Interviewer: The target is a SUF system NifU family Fe-S cluster assembly protein from Candidatus Woesearchaeota: MEEIYKENIIDHYKNPRNKREMTSADVVSKEHNPLCGDEVTMYFKVDNGTITEVSFTGEGCAISQAAVSLLTDLIKGKKIEEIKKLPAETVLELLGIQISHTRIRCALLGLKTIHNGFRDR

The starting binder is a nanobody, numbered sequentially along its chain: DVQLVESGGGLVQPGGSLRLSCAASGRTFSNYAMGWFRQAPGKEREFVVAIGRSGLTLDAVSLEGRFTISRDNAKNTVYLQINSLRPEDTAVYYCASGPDIRFFEYEVEGAYDYWGQGTLVTVSS

Predicted starting complex, target first:
């Protein structure tokens, strides 16, 4: 069971979904993890309170990159109000493996980027 | 409405261990995030470790995993286990709590509504 999740993480790391710049994004949000240098920029288009397009760029470990890739697929088409309340546990469930306390910030970097991007909305 | 009382501080030797307790009174301990902060003499208060209502924890990376938090909802108590004590761990340790604290706010002082008076830990040099 956990082997399938590890393969999915490797797949999302090597073949990331929605990894591209977005020229005319409505929201751009950038975060970094100063401990290990992971960095993520996320781009969003929003229409009538709904996220219609999402993409990301950046560099990082397999966990952080896979988590952002998985998140972009999850949040596409969702309401901003729902995404602002997205709990950390949801991201950890998407990864499906045990995340050590030293890796938790890597795993949640994408979620932090989303929350900060929509904090005032 | 919520009172937090820390205990367990004292004088310890370098390399030793210490367990701090924070007893909470008032409402719904199990629904609150609980955190530990510390303030060394002449320094700003800094984040140590926190635990959310789900049991998800976050510790300060600079503390190298030496600080572990746990909670006992039946006793309305949160614990801080400090291992491999160093002289630079000398500080007043504060327990804090608040409702609806998101994971990324665990390390933010302003997110916590309730604070204890602190307990002094002194590590001899």
């Amino acid at each position: 069971m956990e082997e399938i999740y590890k393969e999915n993480i490797i797949d999302h790391y090597k073949n990331p979904r929605n990894k591209r710049e977005m020229t005319s994004a409505d929201v751009v949000s950038k975060e970094h993890n100063p401990l290990c240098g992971d960095e993520v920029t996320m781009y969003f288009k929003v229409d009538n309170g709904t996220i219609t397009e999402v993409s990301f760029t950046g560099e990082g470990c397999a966990i952080s990159q896979a988590a952002v890739s998985l998140l972009t697929d999850l949040i596409k088409g969702k309401k901003i109000e729902e995404i602002k309340k997205l709990p950390a546990e949801t991201v950890l469930e998407l990864l499906g493996i045990q995340i050590s306390h030293t890796r938790i910030r890597c795993a949640l970097l994408g979620l932090k980027t989303i929350h900060n991007g929509f904090r005032d909305r | 409405d919520v009172q937090l009382v820390e205990s367990g501080g004292g004088l310890v030797q370098p390399g030793g261990s210490l367990r701090l307790s924070c007893a909470a009174s008032g409402r719904t301990f199990s629904n609150y995030a609980m955190g530990w902060f510390r303030q060394a003499p002449g320094k700003e208060r800094e984040f140590v470790v926190a635990i959310g209502r789900s049991g998800l924890t976050l510790d300060a990376v600079s503390l190298e995993g030496r600080f572990t938090i746990s909670r006992d909802n039946a006793k309305n108590t949160v614990y801080l286990q400090i291992n491999s004590l160093r002289p630079e761990d000398t500080a007043v340790y504060y327990c804090a709590s608040g409702p609806d604290i998101r994971f990324f706010e665990y390390e933010v002082e302003g997110a916590y509504d309730y604070w204890g008076q602190g307990t002094l830990v002194t590590v001899s040099s």

Where do they meet?

Designer: On a mostly helical patch of the target, where hydrophobic Ala88, Ile104 and Leu108 lie among charged Glu89, Arg105 and Lys112. The binder reaches it mainly through its CDR2 and CDR3 loops. Every structure and outcome here is predicted, not measured.

Interviewer: Could swapping the binder's Asp59 to His give it a tighter hold?

Designer: Yes, a tighter hold is predicted. This CDR2 residue keeps its backbone hydrogen bond to the target's Arg105, and the new ring rests against the target's His101, which probably explains the gain. This design becomes the incumbent, the best so far and the base for further swaps.

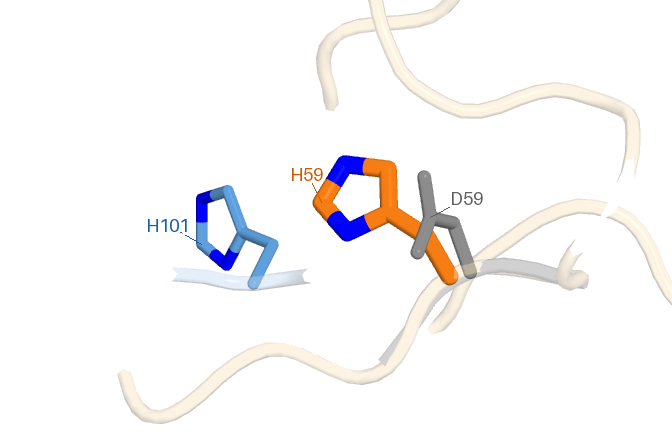
Asp59 to His beside the target's His101, with the old side chain gray, the new one orange and target residues blue. Throughout, dashed lines are the polar contacts of just the one model drawn; the description keeps to bonds found in a majority of the models.

Interviewer: Is the binder improved by Leu58 to Tyr?

Designer: It appears not; predicted binding worsens sharply. Leu58, in CDR2, lies against the target's Arg105, whose long side chain offers a nonpolar stem. With tyrosine, no reliable pose emerges. Its rigid ring may be too bulky.

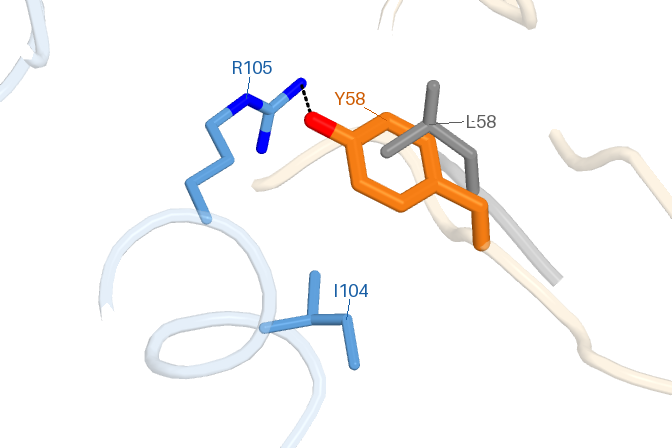
Leu58 to Tyr, with the target's Ile104 and Arg105.

Interviewer: Does Phe103 to Tyr strengthen the hold?

Designer: No, computed binding gets weaker. Both rings at this CDR3 position touch the target's Ala88, Ile104 and Leu108, so the contacts don't explain the loss. Perhaps the added hydroxyl is costly to bury among nonpolar neighbors.

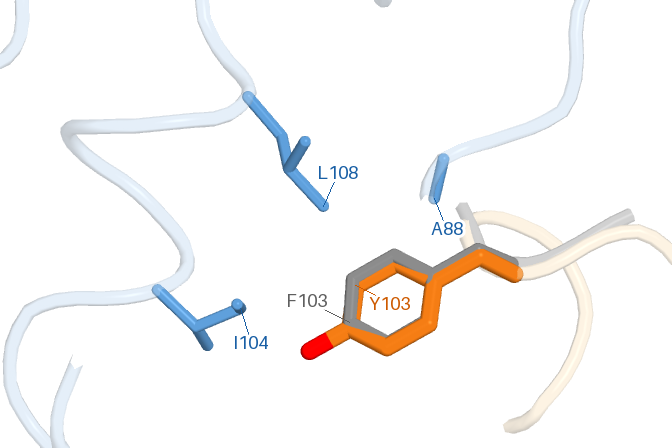
Phe103 to Tyr, with the target's Ala88, Ile104 and Leu108.

Interviewer: Where does Ser54 to Asp land relative to the incumbent?

Designer: Far below it in the predictions. Ser54, in CDR2, sits against the target's Glu89 and hydrogen-bonds to it, while the aspartate design has no dependable pose. Replacing a hydroxyl with an acid likely sets two negative charges against each other.

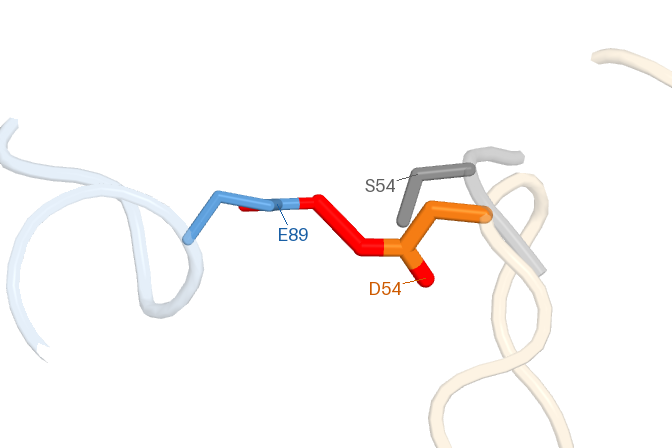
Ser54 to Asp, with the target's Glu89.

Interviewer: Could Glu107 to Asp tighten the grip?

Designer: No, the modelled grip is looser. Glu107, in CDR3, forms a salt bridge with the target's Arg105, and with aspartate the binder's placement becomes uncertain. The charge is the same, so the shorter reach is the likely problem.

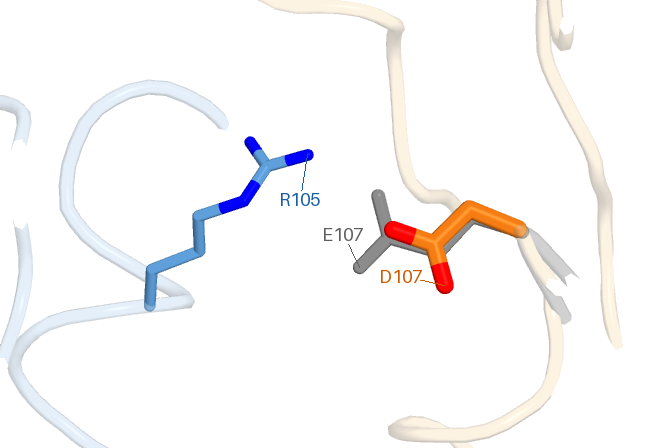
Glu107 to Asp, with the target's Arg105.

Interviewer: Is Leu56 to Trp an improvement?

Designer: Apparently not; predicted binding worsens. Leu56, in CDR2, nestles against the target's Leu92 and Ile104. Tryptophan keeps both, reaches Ala88 and hydrogen-bonds to Glu89, but the binder's Phe103 loses contact with Ile104. The large ring may gain its contacts at a neighbor's expense.

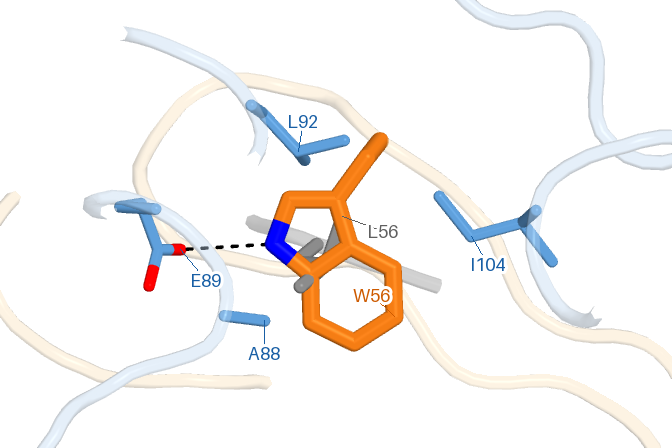
Leu56 to Trp, with the target's Ala88, Glu89, Leu92 and Ile104.

Interviewer: Does Leu58 to Met strengthen binding?

Designer: No, computed binding stays roughly where it was. Methionine lies against the target's Arg105 as leucine does, suggesting that a flexible, nonpolar side chain of similar size can do the same job. The incumbent keeps leucine.

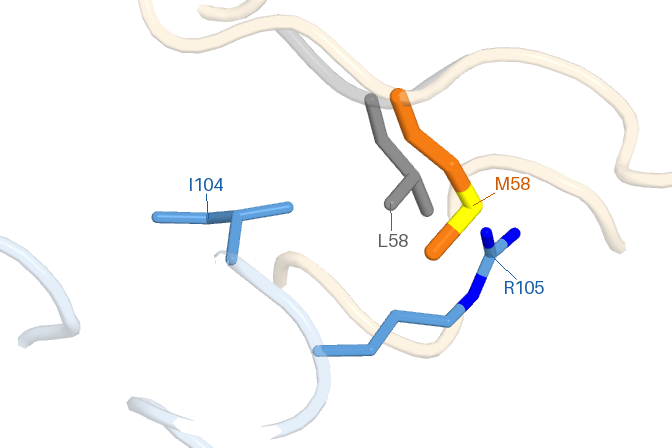
Leu58 to Met, with the target's Ile104 and Arg105.

Interviewer: How does Phe103 to Asn compare with the incumbent?

Designer: It is predicted to fall far below. Phenylalanine covers the target's Ala88, Ile104 and Leu108, whereas asparagine yields no trustworthy pose. A small polar amide is presumably a poor cover for that greasy surface, which fits the milder loss with tyrosine.

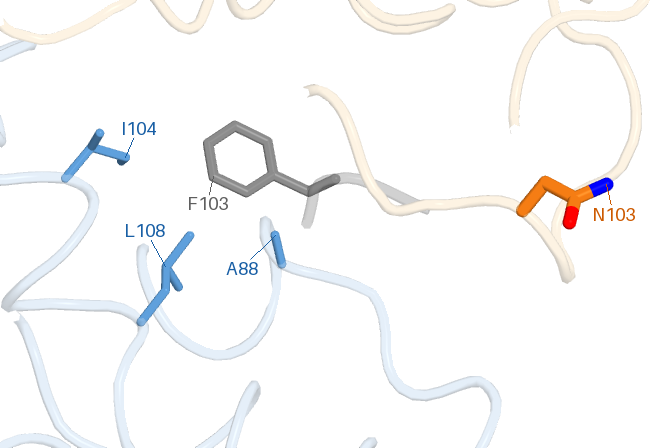
Phe103 to Asn, laid onto the earlier design's pose, with the target's Ala88, Ile104 and Leu108.

Interviewer: Could Leu58 to Ala give a tighter hold?

Designer: No, a looser one is expected. The complex can't be placed with confidence, and a lone methyl probably falls short of the target's Arg105, which leucine reaches. Taken with tyrosine and methionine, this points to a preference for medium size.

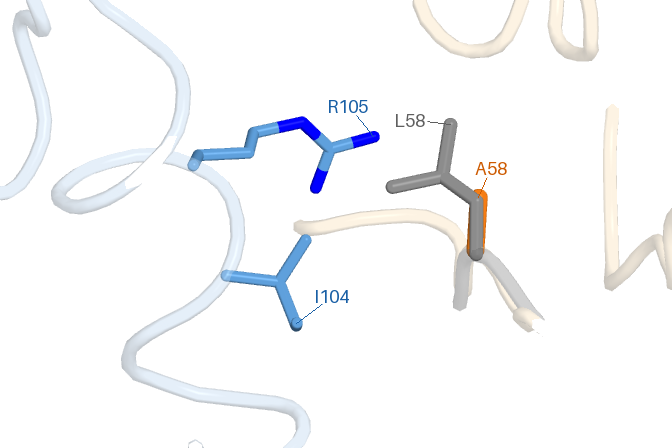
Leu58 to Ala, with the target's Ile104 and Arg105.

Interviewer: Is the binder better with Ser54 to Glu?

Designer: It appears not; modelled binding worsens. Serine's hydrogen bond to the target's Glu89 is gone, and glutamate only grazes that residue, although the binder's Phe104 gains contact with the target's His115. Repulsion again seems likely, perhaps milder than with aspartate because the longer chain can turn away.

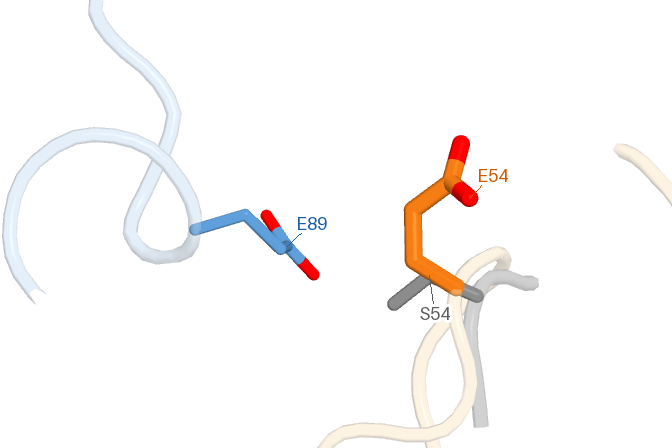
Ser54 to Glu, with the target's Glu89.

Interviewer: Does Leu56 to Ala strengthen the hold?

Designer: No, predicted binding gets much weaker, and no convincing pose remains. Leucine fills the space against the target's Leu92 and Ile104, and alanine would likely leave a gap in that hydrophobic contact.

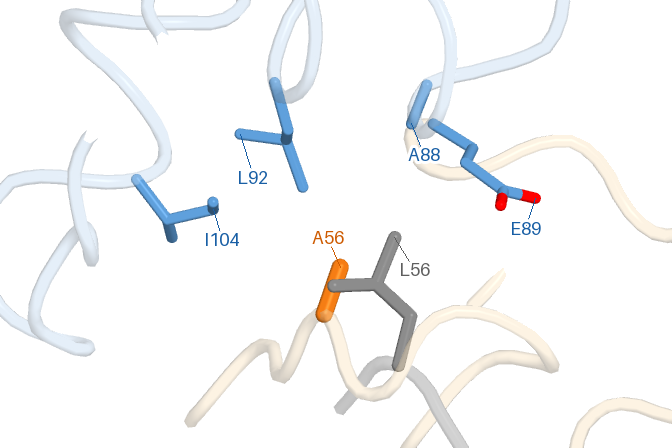
Leu56 to Ala, with the target's Ala88, Glu89, Leu92 and Ile104.

Interviewer: Where does Leu56 to Glu land?

Designer: Far below the incumbent, by prediction, and without a settled pose. The swap would put a charge where leucine meets the target's Leu92 and Ile104, close to its acidic Glu89. This position seems to need both a nonpolar character and moderate bulk.

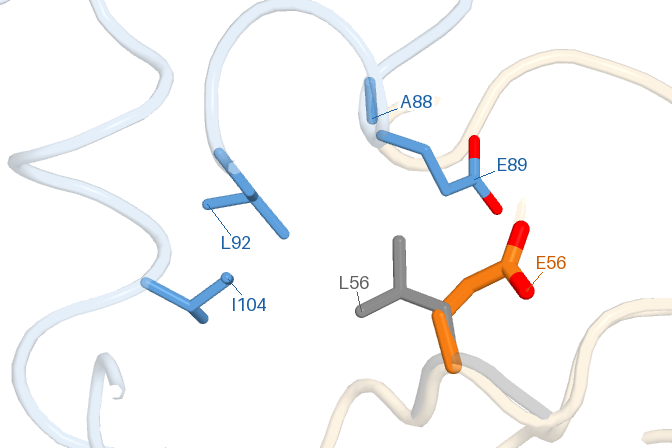
Leu56 to Glu, laid onto the earlier design's pose, with the target's Ala88, Glu89, Leu92 and Ile104.

Interviewer: Could Phe103 to Ile make the hold tighter?

Designer: No, the computed hold stays similar. Of phenylalanine's partners on the target, isoleucine keeps Leu108 but loses Ala88 and Ile104, while the binder's Arg102 now meets the target's Lys85, which may compensate. Being hydrophobic seems to matter more here than being aromatic. The incumbent keeps phenylalanine.

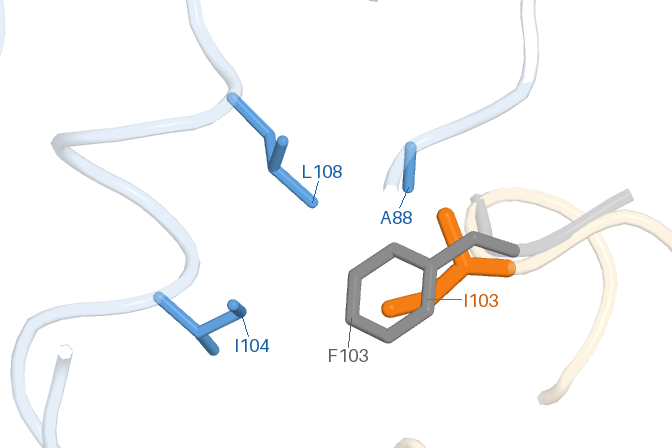
Phe103 to Ile, with the target's Ala88, Ile104 and Leu108.

Interviewer: Is the binder improved by Arg102 to Leu?

Designer: It appears so in the predictions. Arg102, in CDR3, only brushes the target's Lys84 and His115. Leucine settles against His115, and the binder's Leu56 gains contact with the target's Glu89. Removing a positive charge near the target's lysines may also help. This is the new incumbent, carrying His59 and Leu102.

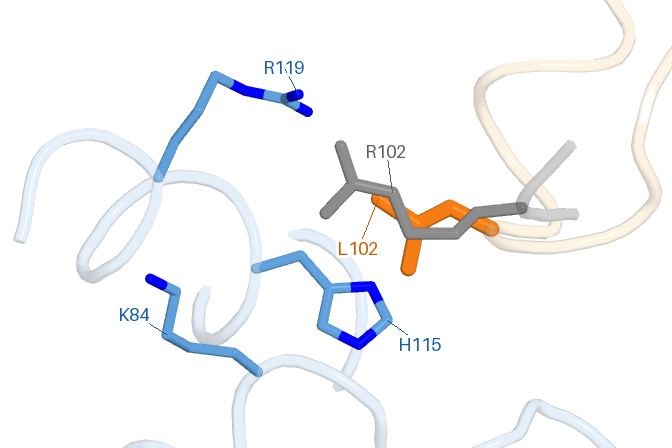
Arg102 to Leu, with the target's Lys84, His115 and Arg119.

Interviewer: Does Thr57 to Trp strengthen binding?

Designer: No, modelled binding gets much weaker. Thr57, in CDR2, makes only glancing contact with the target's His101 and Ile104. Tryptophan presses against His101, but the binder's Leu56 loses touch with the target's Glu89. The bulk may shift the loop, though these contacts hardly explain so large a drop.

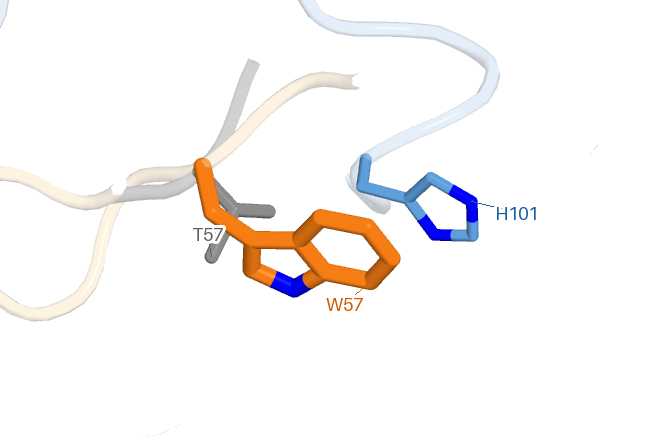
Thr57 to Trp, with the target's His101.

Interviewer: Where does Phe104 to Trp land relative to the incumbent?

Designer: Above it, according to the predictions. In the incumbent, this CDR3 ring lies against the target's Arg105, Leu108 and Lys112. Tryptophan keeps those contacts and adds a hydrogen bond to the backbone of Leu108. Its ring NH is a donor that phenylalanine lacks, a plausible source of the gain. Meanwhile the binder's Leu102 trades the target's His115 for Lys85. The swap is kept.

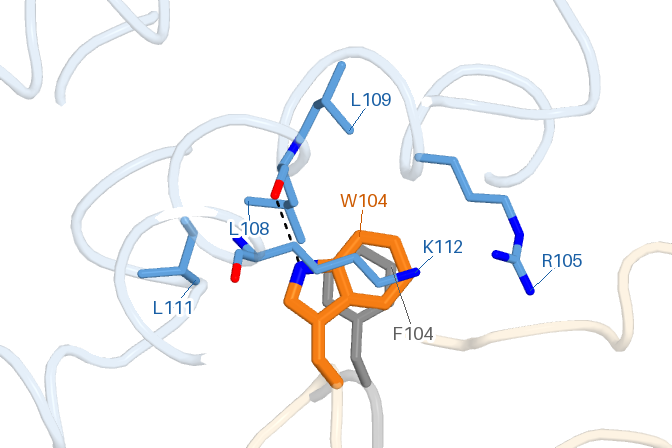
Phe104 to Trp, with the target's Arg105, Leu108, Leu109, Leu111 and Lys112.

Interviewer: Which design is best overall?

Designer: The one combining Asp59 to His, Arg102 to Leu and Phe104 to Trp. It is predicted to bind far better than the start, though its modelled interface is only moderately confident.

Its sequence is: DVQLVESGGGLVQPGGSLRLSCAASGRTFSNYAMGWFRQAPGKEREFVVAIGRSGLTLHAVSLEGRFTISRDNAKNTVYLQINSLRPEDTAVYYCASGPDILFWEYEVEGAYDYWGQGTLVTVSS

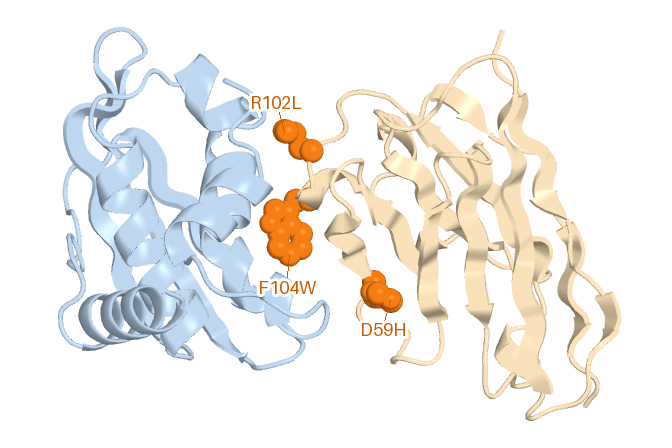
The whole final complex, with the target pale blue, the binder pale orange and the side chains that differ from the start as orange spheres.

Interviewer: So what does this target want from a binder?

Designer: The predictions favor surrounding the target's Arg105. The binder does that with a medium nonpolar side chain at 58, leucine or methionine, a backbone hydrogen bond from 59, and a glutamate at 107 long enough for a salt bridge. Framework Val61 also touches that arginine, though no swap tests it. Histidine at 59 adds contact with the target's His101.

On the neighboring surface, they favor leucine at 56 against the target's Leu92, phenylalanine or isoleucine at 103 against Leu108, and tryptophan at 104, bonding to Leu108's backbone. Leucine is preferred to arginine at 102, and serine at 54 suits the target's Glu89.

They disfavor acids at 54 or 56, polar groups at 103, a shorter acid at 107, alanine at 56 or 58, and large rings at 56, 57 or 58, even where a ring adds contacts of its own.